Student: The target is the stress-response A/B barrel domain-containing protein from Acetobacter orientalis.

Its sequence: MGLVAVMAGMGGAMPLAYAAPATPAHGAARPAATVVLSKSAQAVRQEALQVGAARFTAPDYKPGVVEHIVLFQFKPTATPAQRQEVTKRFMALAQQARRADGTLVIKSLEAGPQKSGEGADLGLDYGYVVRFASAGDRNYYVGRPIVHEAGQYDPAHDAFKAFAAPYLANVVVFDFTPTP

The starting minibinder: DEEERELIDDLRGILRNYPVTPEARAAVEEVIRTVERAGRGEATPLEVNMAANRANRLLEDPGATSALFKLFFDEI

Folding the sequences together gives this model.
């Protein structure tokens, strides 16, 4: 659900709760416009369409390590406690991101604050490295916007994104399989 | 086309439905212009993303932030 957390401060007349983003009628998020997608991102979207969501997210789809690097810049208005809660919830995904049968999706998860002094950090405050055992596991975890079929993506990660969004100024994602 | 028009309509919806400062309004309007340019092949996806990042940093309302995030950062 979308974040609509300003109930107590609204003079007592605020209805709840929420202006969800409405789930689309078919249980899927609206496709991203190509004007926002790199060629690499477009290729991944085409791959998902070609093989179908069930195969694309299967645990045995393209076995082999995928490193999923996530870098956050927090909003200046995000308090230290809010930043800490975002990371706490991100780290909890190591145990909460699961398939319907209970199988863990994340192979390992590490995180930490920015420590580079080189001037090339672009204001990114915090980094997370998520490791998967297959592309299928990464695809199930990432879910929307690429996989939007209900039941074929990780609801825990989806909920985390909704929780974190109001605290984030910038998000960078870089996925790779280590080369031999 | 239709996906581009829907994106622009959603961006205009942020300006209608949430409080925004004059600076944030100008930044969201710049996102709209950059999306339009990209639809004509006159801007890259990176340029659209950078405009969205600037707008996101200037939005203060949690609802507006979440709405913009869903359009650009949840889908990237």
């Amino acid at each position: 659900m979308g974040l609509v957390a300003v109930m107590a401060g609204m003079g007592g007349a605020m209805p709840l709760a929420y202006a969800a983003p409405a789930t689309p009628a078919h249980g899927a998020a609206r496709p991203a416009a190509t004007v926002v997608l790199s060629k690499s991102a477009q290729a991944v979207r085409q791959e998902a369409l070609q093989v179908g969501a069930a195969r694309f997210t299967a645990p045995d789809y393209k076995p082999g390590v995928v490193e999923h690097i996530v870098l956050f810049q927090f909003k200046p208005t995000a308090t230290p406690a809010q930043r800490q809660e975002v990371t706490k919830r991100f780290m909890a995904l190591a145990q909460q991101a699961r398939r319907a049968d209970g199988t863990l999706v994340i192979k390992s998860l590490e995180a930490g604050p920015q420590k580079s002094g080189e001037g090339a950090d672009l204001g990114l405050d915090y980094g997370y490295v998520v490791r998967f055992a297959s592309a299928g596991d990464r695809n199930y975890y990432v879910g929307r916007p690429i996989v939007h079929e209900a039941g074929q993506y990780d609801p825990a990660h989806d909920a985390f994104k909704a929780f974190a969004a109001p605290y984030l100024a910038n998000v960078v994602v870089f996925d790779f399989t280590p080369t031999p | 086309d239709e996906e581009e028009r829907e994106l622009i309509d959603d961006l205009r919806g942020i300006l209608r439905n949430y409080p925004v400062t004059p600076e944030a309004r100008a930044a969201v309007e710049e996102v709209i212009r950059t999306v339009e340019r990209a639809g004509r092949g006159e801007a890259t996806p990176l340029e659209v993303n950078m405009a969205a990042n600037r707008a996101n940093r200037l939005l203060e309302d949690p609802g507006a932030t979440s709405a913009l995030f869903k359009l650009f950062f949840d889908e990237i």

Tutor: All structures here, and all verdicts on whether binding rises, falls or holds, are computed rather than measured.

Student: The first trial is V35->R, in the binder's second helix, where the valine only grazes the target's own V35. What happens?

Tutor: It scores far below the starting design, which remains our reference, the best design so far. The variant cannot be placed reliably on the target. Perhaps a long, charged side chain disrupts the packing around this helix.

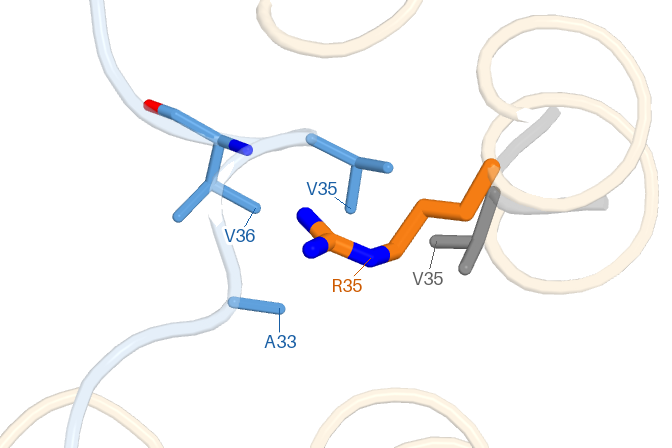
Binder V35->R overlaid on the earlier pose near target A33, V35 and V36, with the old side chain gray, the new one orange and target residues blue. Here and below, any dashes link polar atoms that lie close in one sampled model; the text counts only contacts that most of the models share.

Student: What about N56->L in helix 3? The asparagine hydrogen-bonds to the backbone of target L168 and A169, and its own backbone bonds to target K75.

Tutor: The predicted effect is positive, and this becomes the reference. The binder shifts, keeping the K75 bond and resting the leucine against A169. Nonpolar contact may suit this patch better than the asparagine's hydrogen bonds.

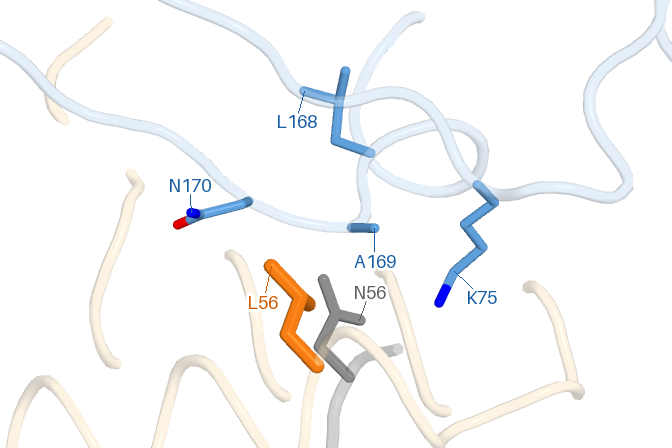
Binder N56->L beside target K75, L168, A169 and N170.

Student: Next come A38->D in helix 2, with L56->V and R57->L in helix 3. The alanine brushes target V35, while L56 and R57 both lean on target A169.

Tutor: Together they are predicted to be very harmful, so the reference stands. No dependable binding arrangement emerges. A charge beside target V35 or a shorter, branched residue at binder position 56 could be responsible, but their effects cannot be separated.

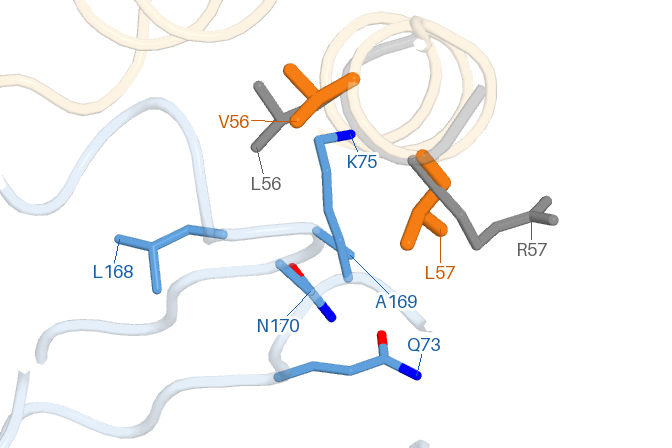
Binder L56->V and R57->L, overlaid on the earlier pose, with target Q73, K75 and L168 to N170.

Student: In helix 1, D10 forms a salt bridge with target R30. How does D10->G fare?

Tutor: It scores below the reference and is dropped. The glycine only skims target A22, the binder moves, and its P45 leaves target S38. Losing the charge pair probably costs something, and glycine may also loosen the helix.

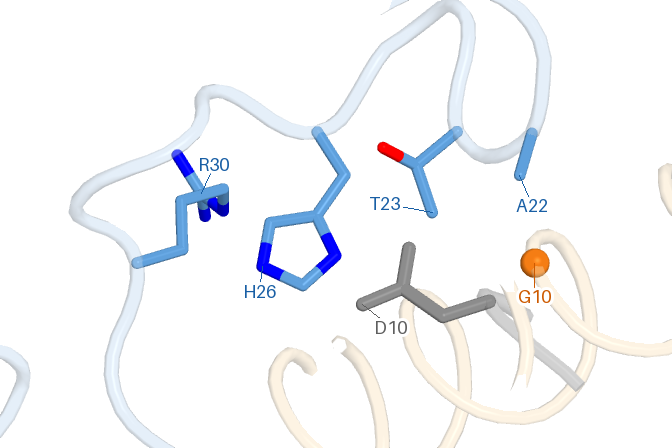
Binder D10->G with target A22, T23, H26 and R30.

Student: And E6->R with N53->R? E6, in helix 1, also forms a salt bridge with target R30, and N53, in helix 3, lies against target N170.

Tutor: This variant is expected to be a stronger binder, and both substitutions carry forward. R6 has no stable partner here, but R53 hydrogen-bonds to target N170 and the backbone of V171. Binder F69 also gains contact with V171. The new bonds make R53 the likelier contributor, though this trial does not isolate it.

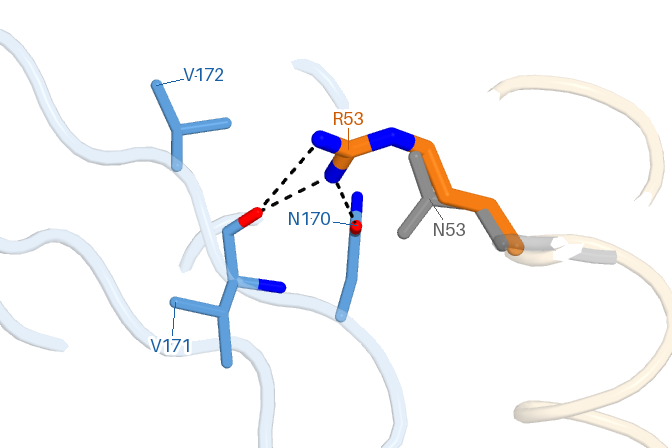
Binder N53->R alongside target N170, V171 and V172.

Student: L56->F returns to the leucine that touches target A169 and bonds through its backbone to K75. What does a ring do there?

Tutor: It is predicted to be helpful, giving a new reference. The backbone bond persists, and the phenylalanine spreads across target L168, A169 and N170. Its broader face probably covers this stretch more fully.

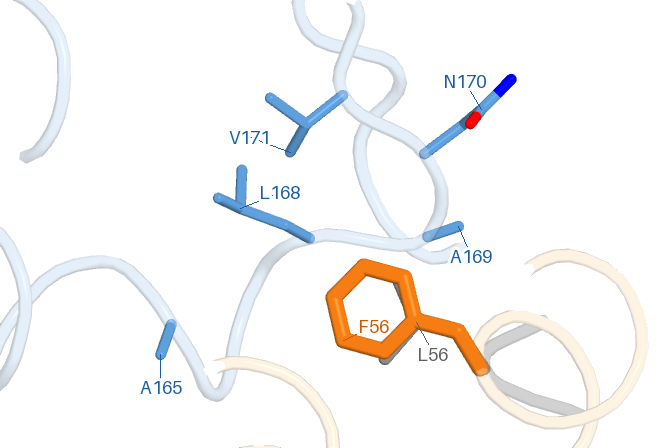
Binder L56->F with target A165 and L168 to V171.

Student: The next trial pairs F69->N in helix 4 with E75->F in the tail. F69 contacts target K161, A165 and L168. E75 touches target V142 and P145 and forms a salt bridge with R45.

Tutor: The predicted effect is strongly negative, and neither is kept. N69 retains only A165, while F75 meets target L37, R45 and P145 without the salt bridge. Binder I76 also loses its hold on target H68 and V70. The added ring apparently cannot make up for the lost packing and charge pairing.

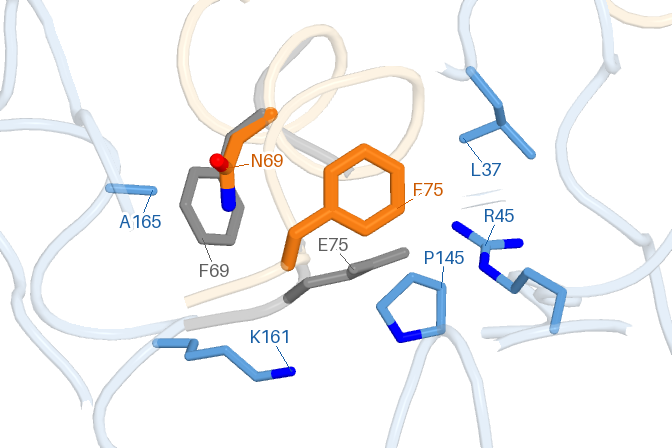
Binder F69->N and E75->F, with the old binder overlaid on the new pose, near target L37, R45, P145, K161 and A165.

Student: What of E3->Q and I76->L? E3, in helix 1, touches target A33. The terminal I76 nestles among target V70, F72, K161 and V171, with backbone bonds to H68 and H157.

Tutor: The pair scores below the reference and is set aside. Q3 reaches target P31 through A33, and L76 keeps the backbone bonds but loses V70. Isoleucine's shape may fit that hydrophobic site better, although Q3 could share the blame.

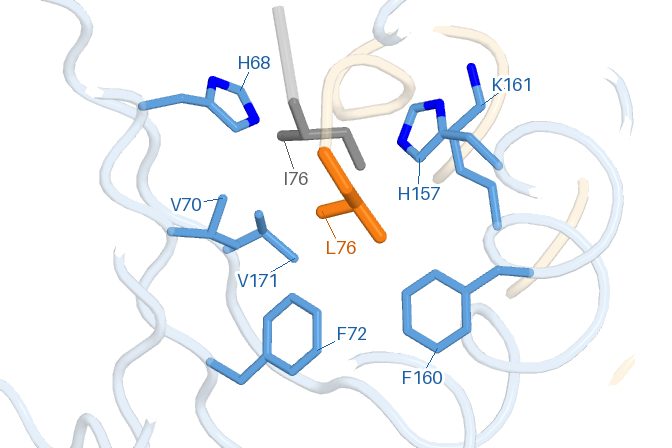
Binder I76->L among target H68, V70, F72, H157, F160, K161 and V171.

Student: Then R6->T with V48->R. In the current reference, R6 lies against the like-charged target R30, and V48, in helix 3, sits on target V36.

Tutor: A much weaker binder is expected, so both are discarded. The predictions settle on no trustworthy complex. Forcing arginine into a contact between valines is a plausible cause, but it is not tested alone.

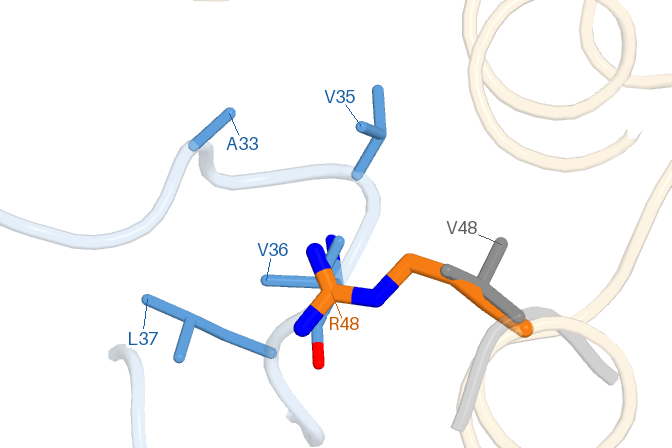
Binder V48->R, overlaid on the earlier pose, near target A33, V35, V36 and L37.

Student: How about V35->M, L71->F and E75->D? Binder V35 grazes target V35, L71 in helix 4 has no regular target partner, and E75 pairs with target R45 while touching V142 and P145.

Tutor: The combination is predicted to be harmful, and the reference holds. M35 makes only faint contact, and F71 still has no partner. D75 loses the salt bridge and merely brushes the target around V142 and P145. These contacts do not single out a cause.

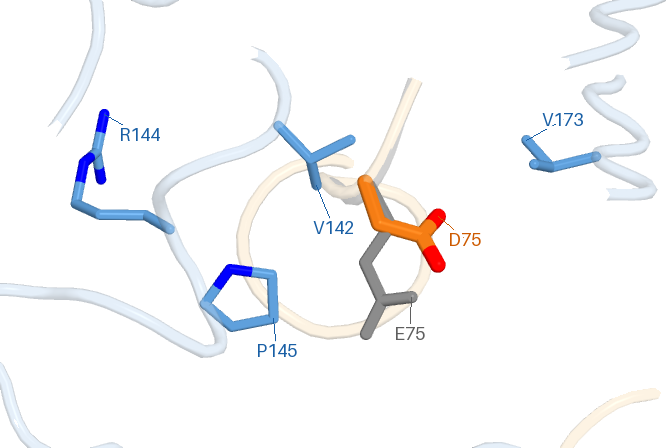
Binder E75->D, with the old binder overlaid on the new pose, near target V142, R144, P145 and V173.

Student: R53->T replaces the arginine that hydrogen-bonds to target N170 and V171. What follows?

Tutor: It scores far below the reference, so arginine stays. Threonine touches N170 but makes neither bond, probably because it lacks the reach.

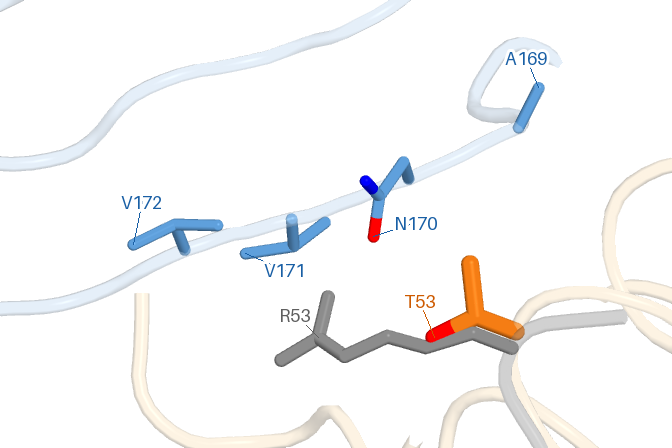
Binder R53->T beside target A169 to V172.

Student: Now A38->L with P45->I. A38 rests on target V35, and P45, at the start of helix 3, lies along target V35, V36 and L37.

Tutor: Their predicted effect is negative, and they are not retained. The binder repositions, with L38 still on V35 but I45 touching only V36 and L37. This patch may prefer compact side chains, or proline may help shape the helix's start.

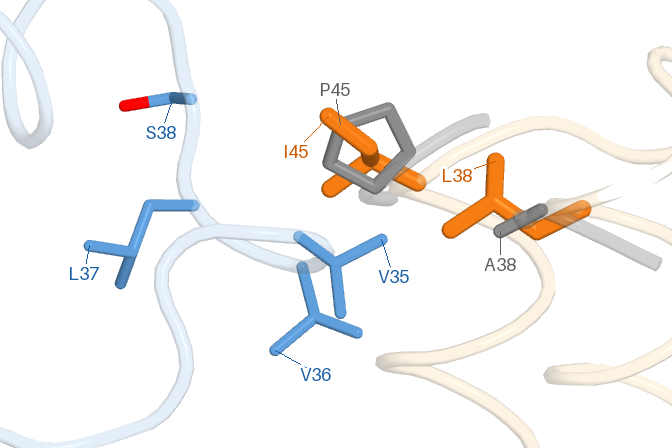
Binder A38->L and P45->I with target V35 to S38.

Student: What about R57->K, K70->F and E75->D? R57 contacts target A169, K70 in helix 4 has no lasting target contact, and E75 has its salt bridge to target R45.

Tutor: This design scores above the reference and replaces it. K57 touches target A169 and N170, F70 meets target H26, K161 and A162, and D75 makes only glancing contacts. Binder I76 also trades target V171 for F160. The new aromatic contact is an appealing explanation, but the credit belongs to the group. E75->D has now appeared in both a losing and a winning combination, so its own effect is unclear.

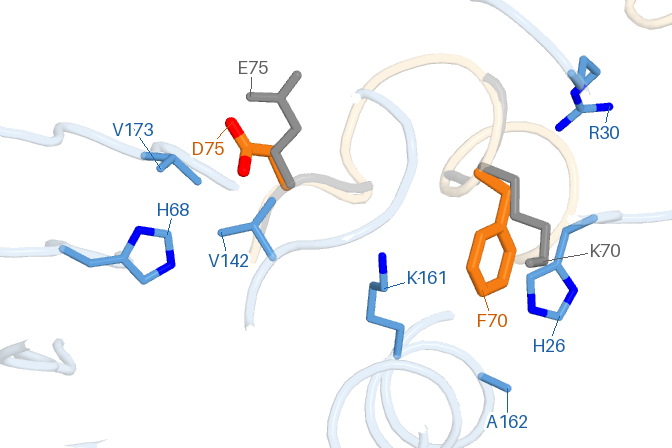
Binder K70->F and E75->D with target H26, R30, H68, V142, K161, A162 and V173.

Student: In the tail, the backbone of D74 hydrogen-bonds to target K161. How does D74->R do?

Tutor: It is expected to be a weaker binder, and D74 remains. The arginine lies against target P145, and the K161 bond disappears. A positive charge may be unwelcome near target K161 and R144.

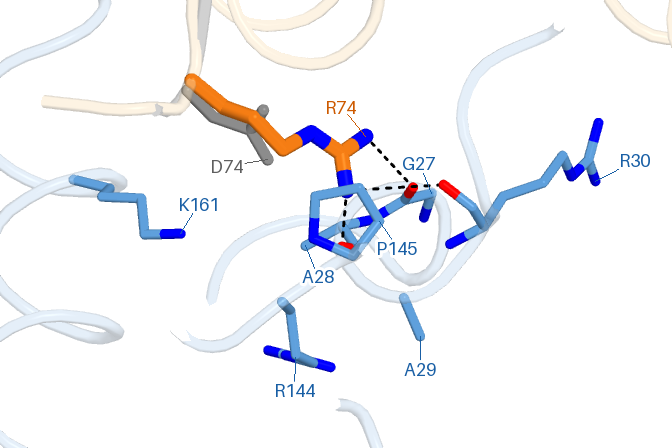
Binder D74->R near target G27 to R30, R144, P145 and K161.

Student: Next are F56->I and A67->K. F56 covers target L168 to N170, while A67, in helix 4, has no consistent target partner.

Tutor: These are predicted to be harmful and are left behind. I56 keeps only the backbone bond to target K75, and K67 finds no partner. Losing the ring's coverage is the likely reason, consistent with phenylalanine's earlier advantage over leucine, though K67 may contribute.

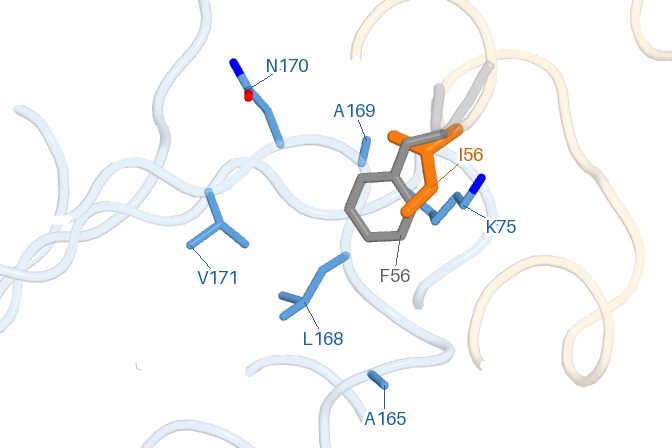
Binder F56->I with target K75, A165 and L168 to V171.

Student: R6->E restores the starting residue where arginine now touches target R30. Does it matter?

Tutor: It is predicted to be harmless, scoring about level with the reference, which keeps R6. The salt bridge to R30 returns without clear benefit, perhaps because water competes for these charges. This suggests that N53->R supplied the gain when it arrived with E6->R.

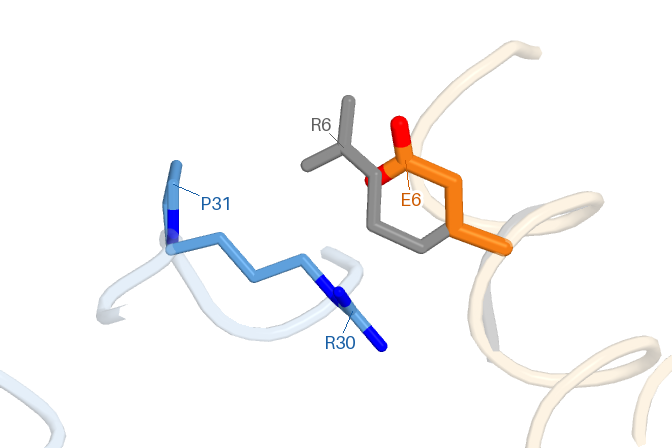
Binder R6->E beside target R30 and P31.

Student: And Y18->I, in the loop after helix 1, where the tyrosine rests on target P24?

Tutor: The predicted effect is negative, so tyrosine stays. Isoleucine makes no sustained contact with the target. Aromatic rings often stack well on proline, and that interaction is probably what is missed.

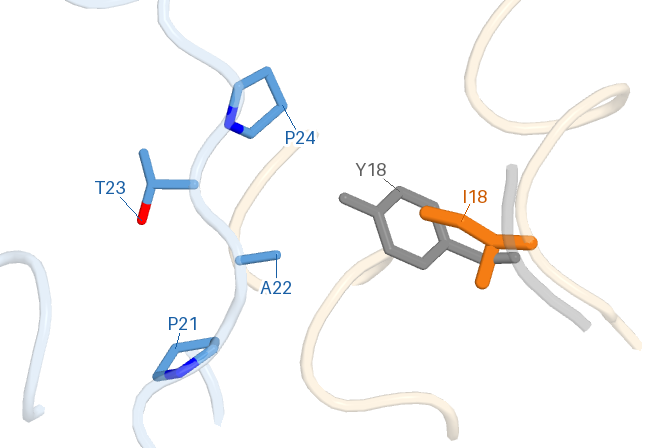
Binder Y18->I near target P21 to P24.

Student: What does R53->F do in place of the arginine bonded to target N170 and V171?

Tutor: It is expected to be a far weaker binder and is rejected. The ring touches both residues but cannot supply the hydrogen bonds. Together with the threonine result, this suggests the position needs hydrogen-bond donors on a long side chain.

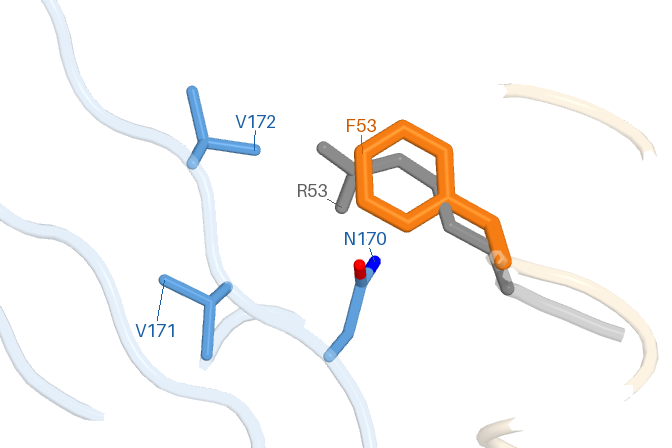
Binder R53->F alongside target N170, V171 and V172.

Student: Which design comes out best overall?

Tutor: The one carrying E6->R, N53->R, N56->F, R57->K, K70->F and E75->D. It scores far above the start, and its interface is predicted with confidence.

Its sequence: DEEERRLIDDLRGILRNYPVTPEARAAVEEVIRTVERAGRGEATPLEVNMAARRAFKLLEDPGATSALFFLFFDDI

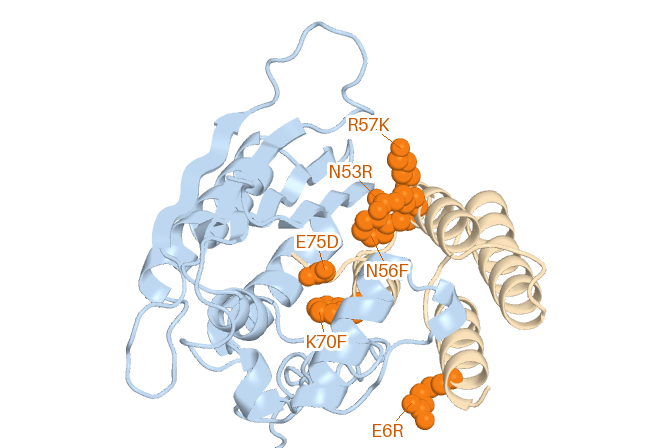
The whole final complex, with the target pale blue, the binder pale orange and side chains that differ from the start as orange spheres.

Student: So what does this target want from a binder?

Tutor: The predictions most clearly favor arginine at binder position 53, hydrogen-bonding to target N170 and V171, and phenylalanine at 56, covering target L168 to N170. They also favor tyrosine at 18 against target P24, and aspartate over glycine at 10 and over arginine at 74.

The evidence elsewhere comes from combined substitutions and is less certain. It points to aromatic residues at binder positions 69 and 70 around target K161, and isoleucine at 76 among target V70, F72 and F160. The binder's compact, nonpolar A38, P45 and V48 appear to suit target V35 to L37.

The predictions argue against adding charge or bulk facing that last patch, removing the rings at binder positions 18, 56 and 69, or giving up the hydrogen bonds at 53. Position 6 tolerates either arginine or glutamate, so a modelled salt bridge alone is no assurance of a better design.